Researcher: The target is a TfoX/Sxy family DNA transformation protein from Actinospicaceae: MGTVIHGLSIDRAVNIGPVLSARLRSVGIESLEQLKRQGALEVWQLIAEQTPPEECVHTLLALEGAIRATRWTAIDQAERDRLVAAAGLDG

The starting antibody Fv, numbered sequentially along each chain, is: VH: QVQLQQPGAELVKPGTSMKLSCKASGYTFTNSFIHWVKQRPGQGLEWIGMILALNGNTKYNENFKSKATLTVDKSSSTAYMQFSSLTSEDSAVYYCVRIVRRNGRRRRYTTYWGQGTTLTVSS VL: DIVLTQSPASLAVSLGQRATISCRASESLSSSGINYLHWYQQKPGQPPKLLIFRASNLASGIPVRFSGSGSRTDFTLTINPVEADDVATYYCHQDYKFPRTFGSGTKLEIK

Modeller: All structures and binding changes here are computed by structure prediction, not measured.

Researcher: Should we avoid tryptophan in place of heavy Leu54 with histidine in place of light Ile34?

Modeller: Yes, predicted binding drops. The pose shifts, and the tryptophan trades target Val27 for Ile29, Gln38 and Leu46. The more polar histidine loses isoleucine's packing against target Leu89 and Gly91. The parent stays.

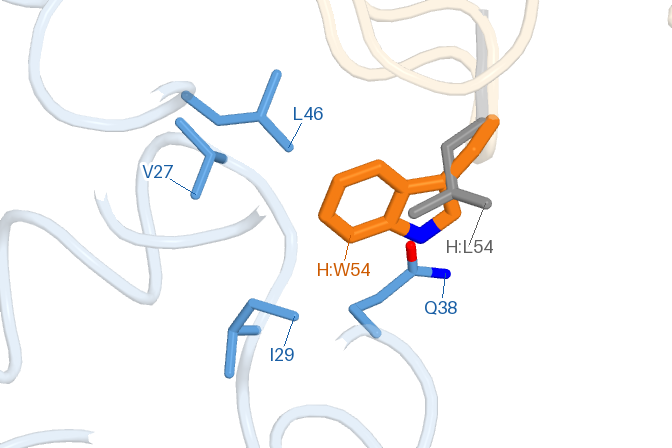
Tryptophan in place of heavy Leu54 near target Val27, Ile29, Gln38 and Leu46, with old side chains gray, new ones orange and the target blue. Dashes in these pictures mark polar contacts in a single prediction; the text goes by what most predictions agree on, which may be fewer bonds.

Researcher: Do tryptophan in place of heavy Arg101 and methionine in place of light Ser31 make a weaker or stronger partner?

Modeller: Much weaker, by prediction, with no reliable placement. Arg101 lies against target Ala48 and Glu49, where a rigid ring may fit poorly, while Ser31 hydrogen-bonds to target Glu54's backbone. Either swap could be responsible.

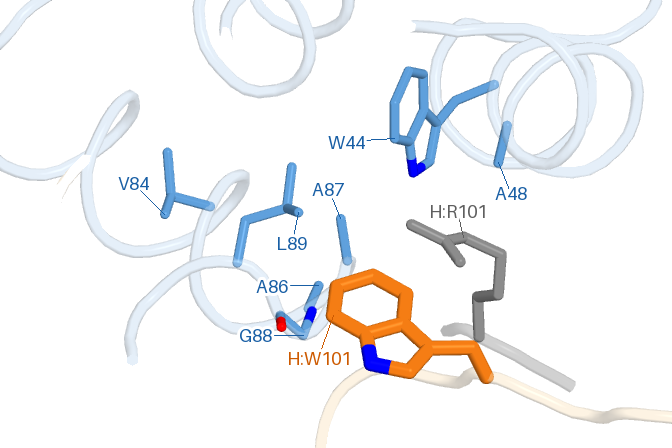
Tryptophan in place of heavy Arg101 near target Trp44 and Ala48.

Researcher: With phenylalanine in place of heavy Arg98, is the binder less sticky?

Modeller: Yes, in the model. Neither residue makes steady target contact, so the contacts don't explain it. Arginine may support the CDR-H3 loop from its base.

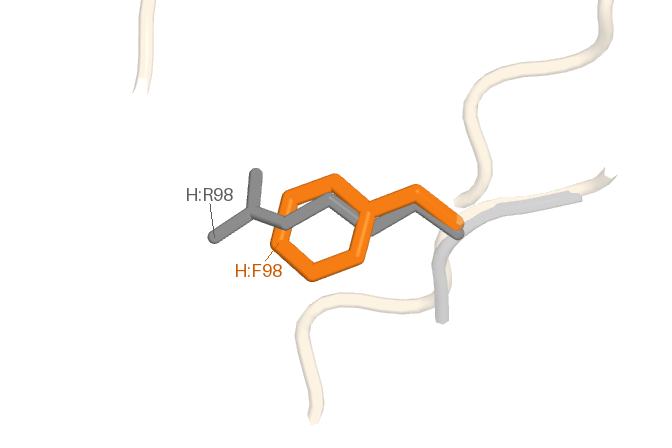
Phenylalanine in place of heavy Arg98, with no target residue nearby.

Researcher: Should isoleucine in place of heavy Leu52 be avoided?

Modeller: Yes, predicted binding falls sharply and the pose becomes uncertain. Leu52, in CDR-H2, rests against target Val27. Isoleucine is similarly hydrophobic but branches nearer the backbone, so shape probably matters here.

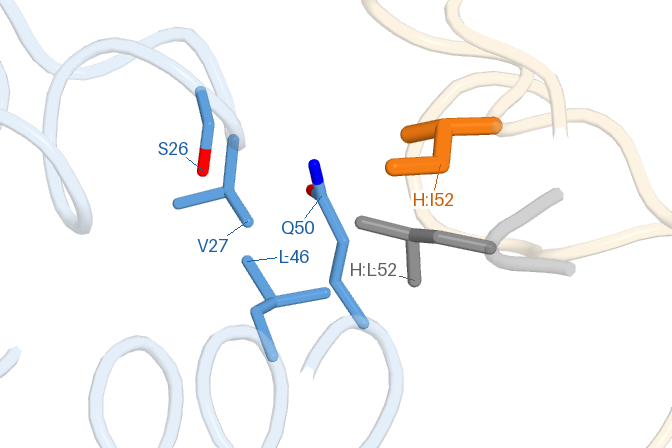
Isoleucine in place of heavy Leu52 near target Ser26 and Val27.

Researcher: Is the variant with aspartate in place of light Ser31 and arginine in place of light Tyr36 weaker or stronger?

Modeller: Far weaker, the model suggests, without a dependable pose. Both original CDR-L1 residues touch target Pro53, whose nonpolar ring may suit charged neighbours poorly.

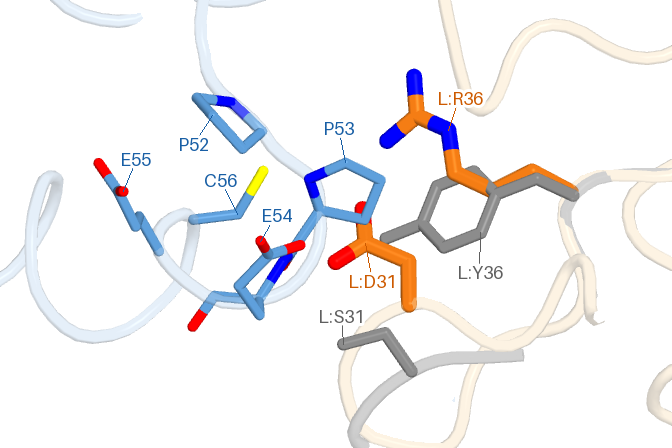
Aspartate and arginine in place of light Ser31 and Tyr36 near target Pro53 and Glu54.

Researcher: Do tyrosine in place of heavy Ile99 and valine in place of heavy Arg102 reduce stickiness?

Modeller: No, predicted stickiness rises, and this becomes the parent. Tyrosine, like isoleucine, only grazes target Glu49, and valine loses arginine's contacts with target Leu41 and Ala87. The benefit may be indirect: despite losses elsewhere, heavy Phe33 gains target Leu46 and light Phe98 gains target Pro52.

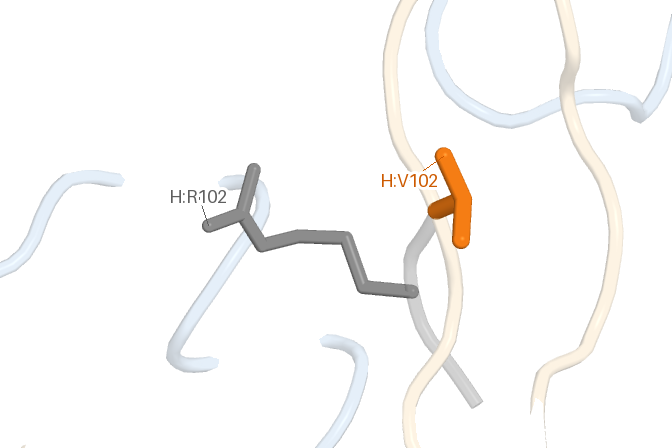
Valine in place of heavy Arg102, with no target residue nearby.

Researcher: Should we avoid isoleucine in place of heavy Leu52 with glycine in place of light Tyr36?

Modeller: Yes, computed binding plunges, leaving no trustworthy pose. The isoleucine is already costly alone. Glycine also removes a side chain that, in this parent, lies against target Pro52 and Glu55.

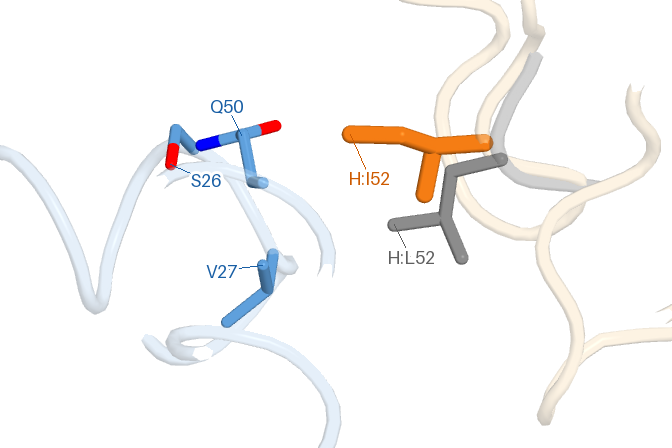
Isoleucine in place of heavy Leu52 near target Ser26, Val27 and Gln50.

Researcher: Is asparagine in place of both heavy His35 and light Ser31 weakening or strengthening?

Modeller: Weakening, according to the prediction. Heavy Asn35 keeps the hydrogen bond to target Glu49, and light Asn31 adds one to target Pro53's backbone, so the contacts don't account for the decline.

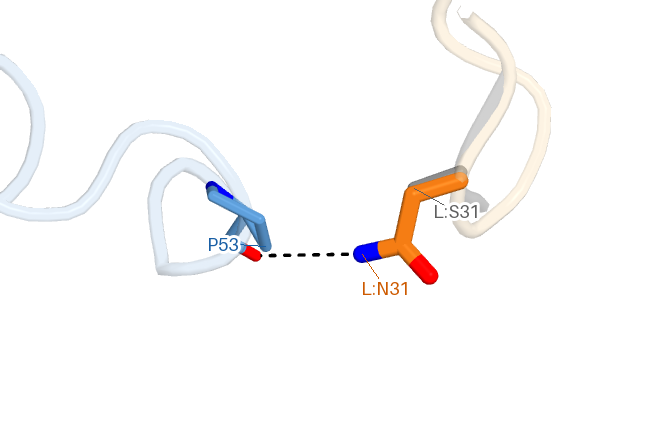
Asparagine in place of light Ser31 beside target Pro53.

Researcher: With glycine in place of heavy Arg101 and leucine in place of light Tyr96, is the binder less sticky?

Modeller: Yes, much less in the model, and the pose moves. Leucine packs against target Pro53, which tyrosine only brushes. Glycine forfeits arginine's packing on target Trp44 and Gln45 and its salt bridge to Glu55, and may loosen CDR-H3.

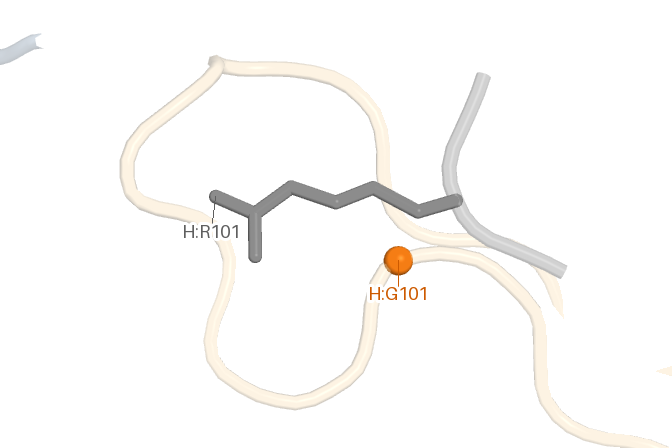
Glycine in place of heavy Arg101, with no target residue nearby.

Researcher: Should tyrosine in place of heavy Leu52 with glutamate in place of heavy Asn57 be avoided?

Modeller: Yes, predicted binding drops steeply, and no convincing pose emerges. Tyrosine may crowd target Val27, while glutamate lacks the amide with which asparagine can hydrogen-bond to target Ser26's backbone.

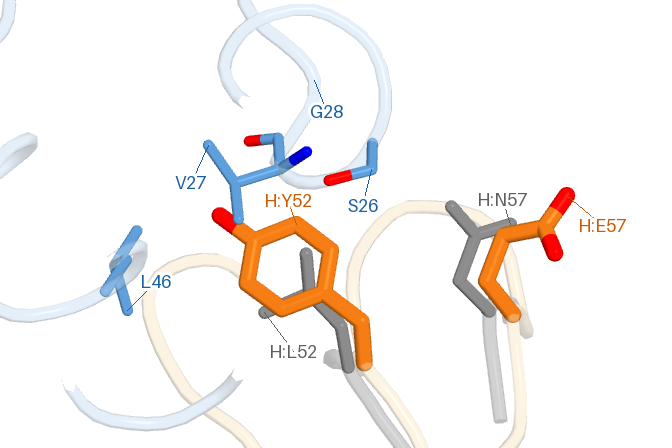
Tyrosine and glutamate in place of heavy Leu52 and Asn57 near target Ser26 and Val27.

Researcher: Do proline in place of heavy Ala53 and methionine in place of heavy Arg101 make a weaker or stronger partner?

Modeller: Stronger, by prediction, giving a new parent. Methionine gives up the salt bridge but still packs against target Gln45, now adding a hydrogen bond through its own backbone. Proline, like alanine, makes no steady contact, though it may stiffen CDR-H2. Their contributions can't be separated.

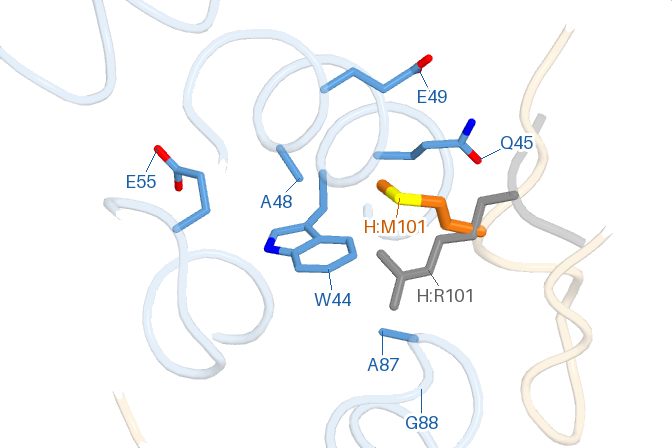
Methionine in place of heavy Arg101 near target Trp44, Gln45 and Glu55.

Researcher: Does threonine in place of heavy Gly104 make the binder less sticky?

Modeller: No, it is predicted to be stickier, and is carried forward. Glycine has no steady contact, whereas threonine reaches target Leu41, plausibly covering that hydrophobic side chain with its methyl group. Light Arg100 also gains a hydrogen bond to target Glu49's backbone.

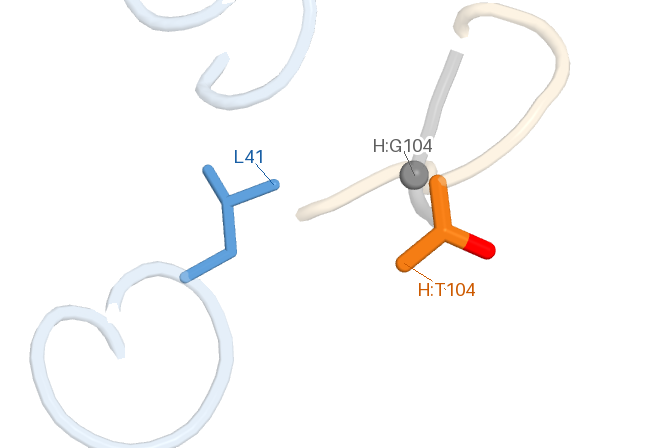
Threonine in place of heavy Gly104 beside target Leu41.

Researcher: Should we avoid tryptophan in place of heavy Leu54 with valine in place of light Asp95?

Modeller: Yes, modelled binding falls heavily, with no reliable pose. Leu54 now sits against target Gly28, perhaps too snugly for tryptophan. Asp95 scarcely reaches target Pro52, but its loss could also matter.

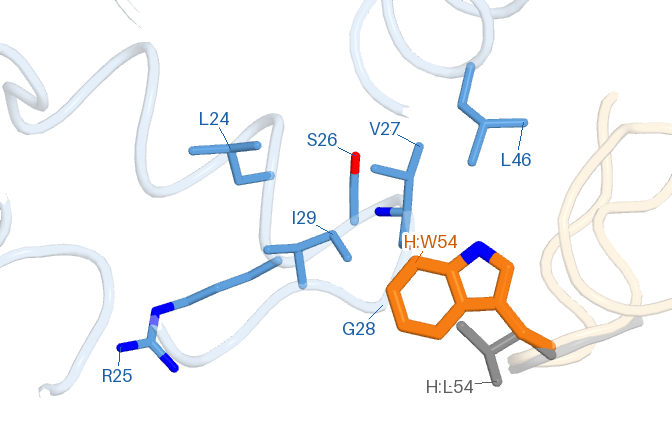
Tryptophan in place of heavy Leu54 near target Val27, Gly28 and Ile29.

Researcher: Is the variant with methionine in place of heavy Phe33 and asparagine in place of light Arg54 weaker or stronger?

Modeller: Far weaker, the prediction says, and its placement is uncertain. Phe33's ring spans target Leu46, Glu49 and Gln50, while Arg54 hydrogen-bonds to the backbone of target Ala87 and Gly88. Methionine lacks the flat face, and asparagine the reach.

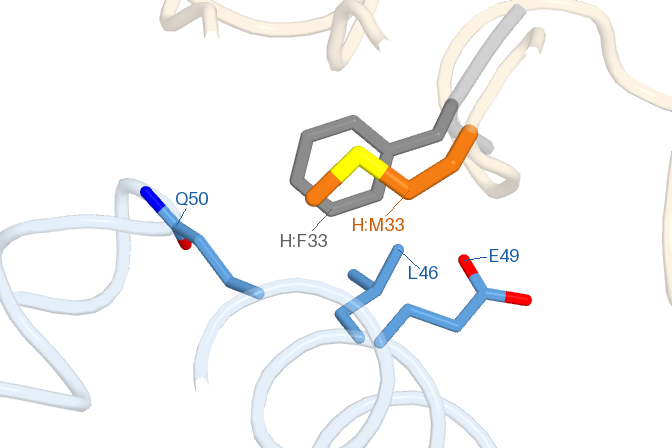
Methionine in place of heavy Phe33 near target Leu46, Glu49 and Gln50.

Researcher: Do tyrosine in place of heavy Asn31 and asparagine in place of heavy Phe33 lower stickiness?

Modeller: Yes, greatly in the model, again without a dependable pose. Small, polar asparagine probably cannot replace the ring's packing, though tyrosine might also crowd target Gln38, which Asn31 touches.

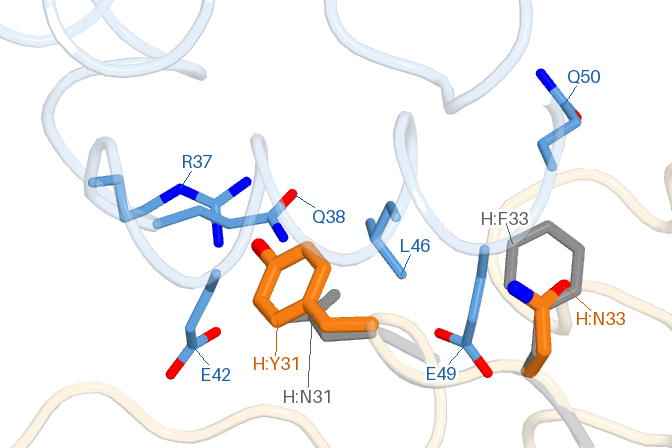
Tyrosine and asparagine in place of heavy Asn31 and Phe33 near target Gln38, Leu46 and Gln50.

Researcher: Which design is best overall?

Modeller: The one carrying heavy Pro53, Tyr99, Met101, Val102 and Thr104, with a confidently modelled interface and far better predicted binding than the start: VH: QVQLQQPGAELVKPGTSMKLSCKASGYTFTNSFIHWVKQRPGQGLEWIGMILPLNGNTKYNENFKSKATLTVDKSSSTAYMQFSSLTSEDSAVYYCVRYVMVNTRRRRYTTYWGQGTTLTVSS VL: DIVLTQSPASLAVSLGQRATISCRASESLSSSGINYLHWYQQKPGQPPKLLIFRASNLASGIPVRFSGSGSRTDFTLTINPVEADDVATYYCHQDYKFPRTFGSGTKLEIK

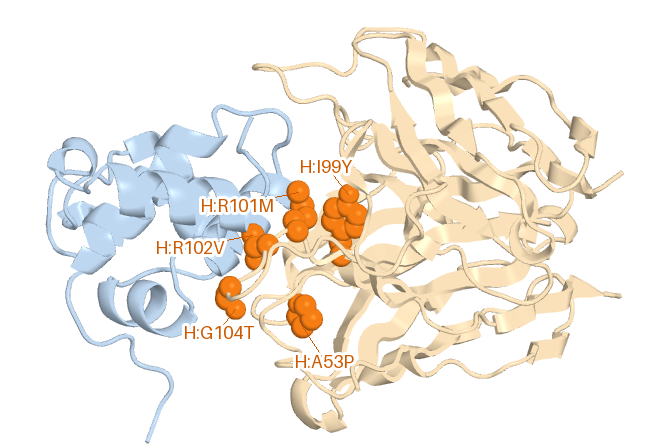
The final complex, target pale blue and binder pale orange, with changed side chains as orange spheres.

Researcher: What does this target want from a binder?

Modeller: The predictions favor an aromatic ring at heavy 33 over target Leu46, Glu49 and Gln50, and leucines at heavy 52 and 54 against target Val27 and Gly28. They retain hydrogen-bonding side chains: heavy His35 to target Glu49, heavy Asn55 and Asn57 to target Ser26, and light Arg54 to target Ala87 and Gly88. Light Tyr36, Tyr96 and Phe98 cover the target's Pro52 and Pro53.

At heavy 101, 102 and 104 they favor uncharged, moderately sized side chains along target Leu41, Trp44 and Gln45, with Val102 making contact in the final model. They disfavor isoleucine at heavy 52 and phenylalanine at heavy 98. Losing heavy Phe33 or light Tyr36, or putting tryptophan at heavy 54 or 101, also looks unfavorable, although that evidence comes only from paired swaps.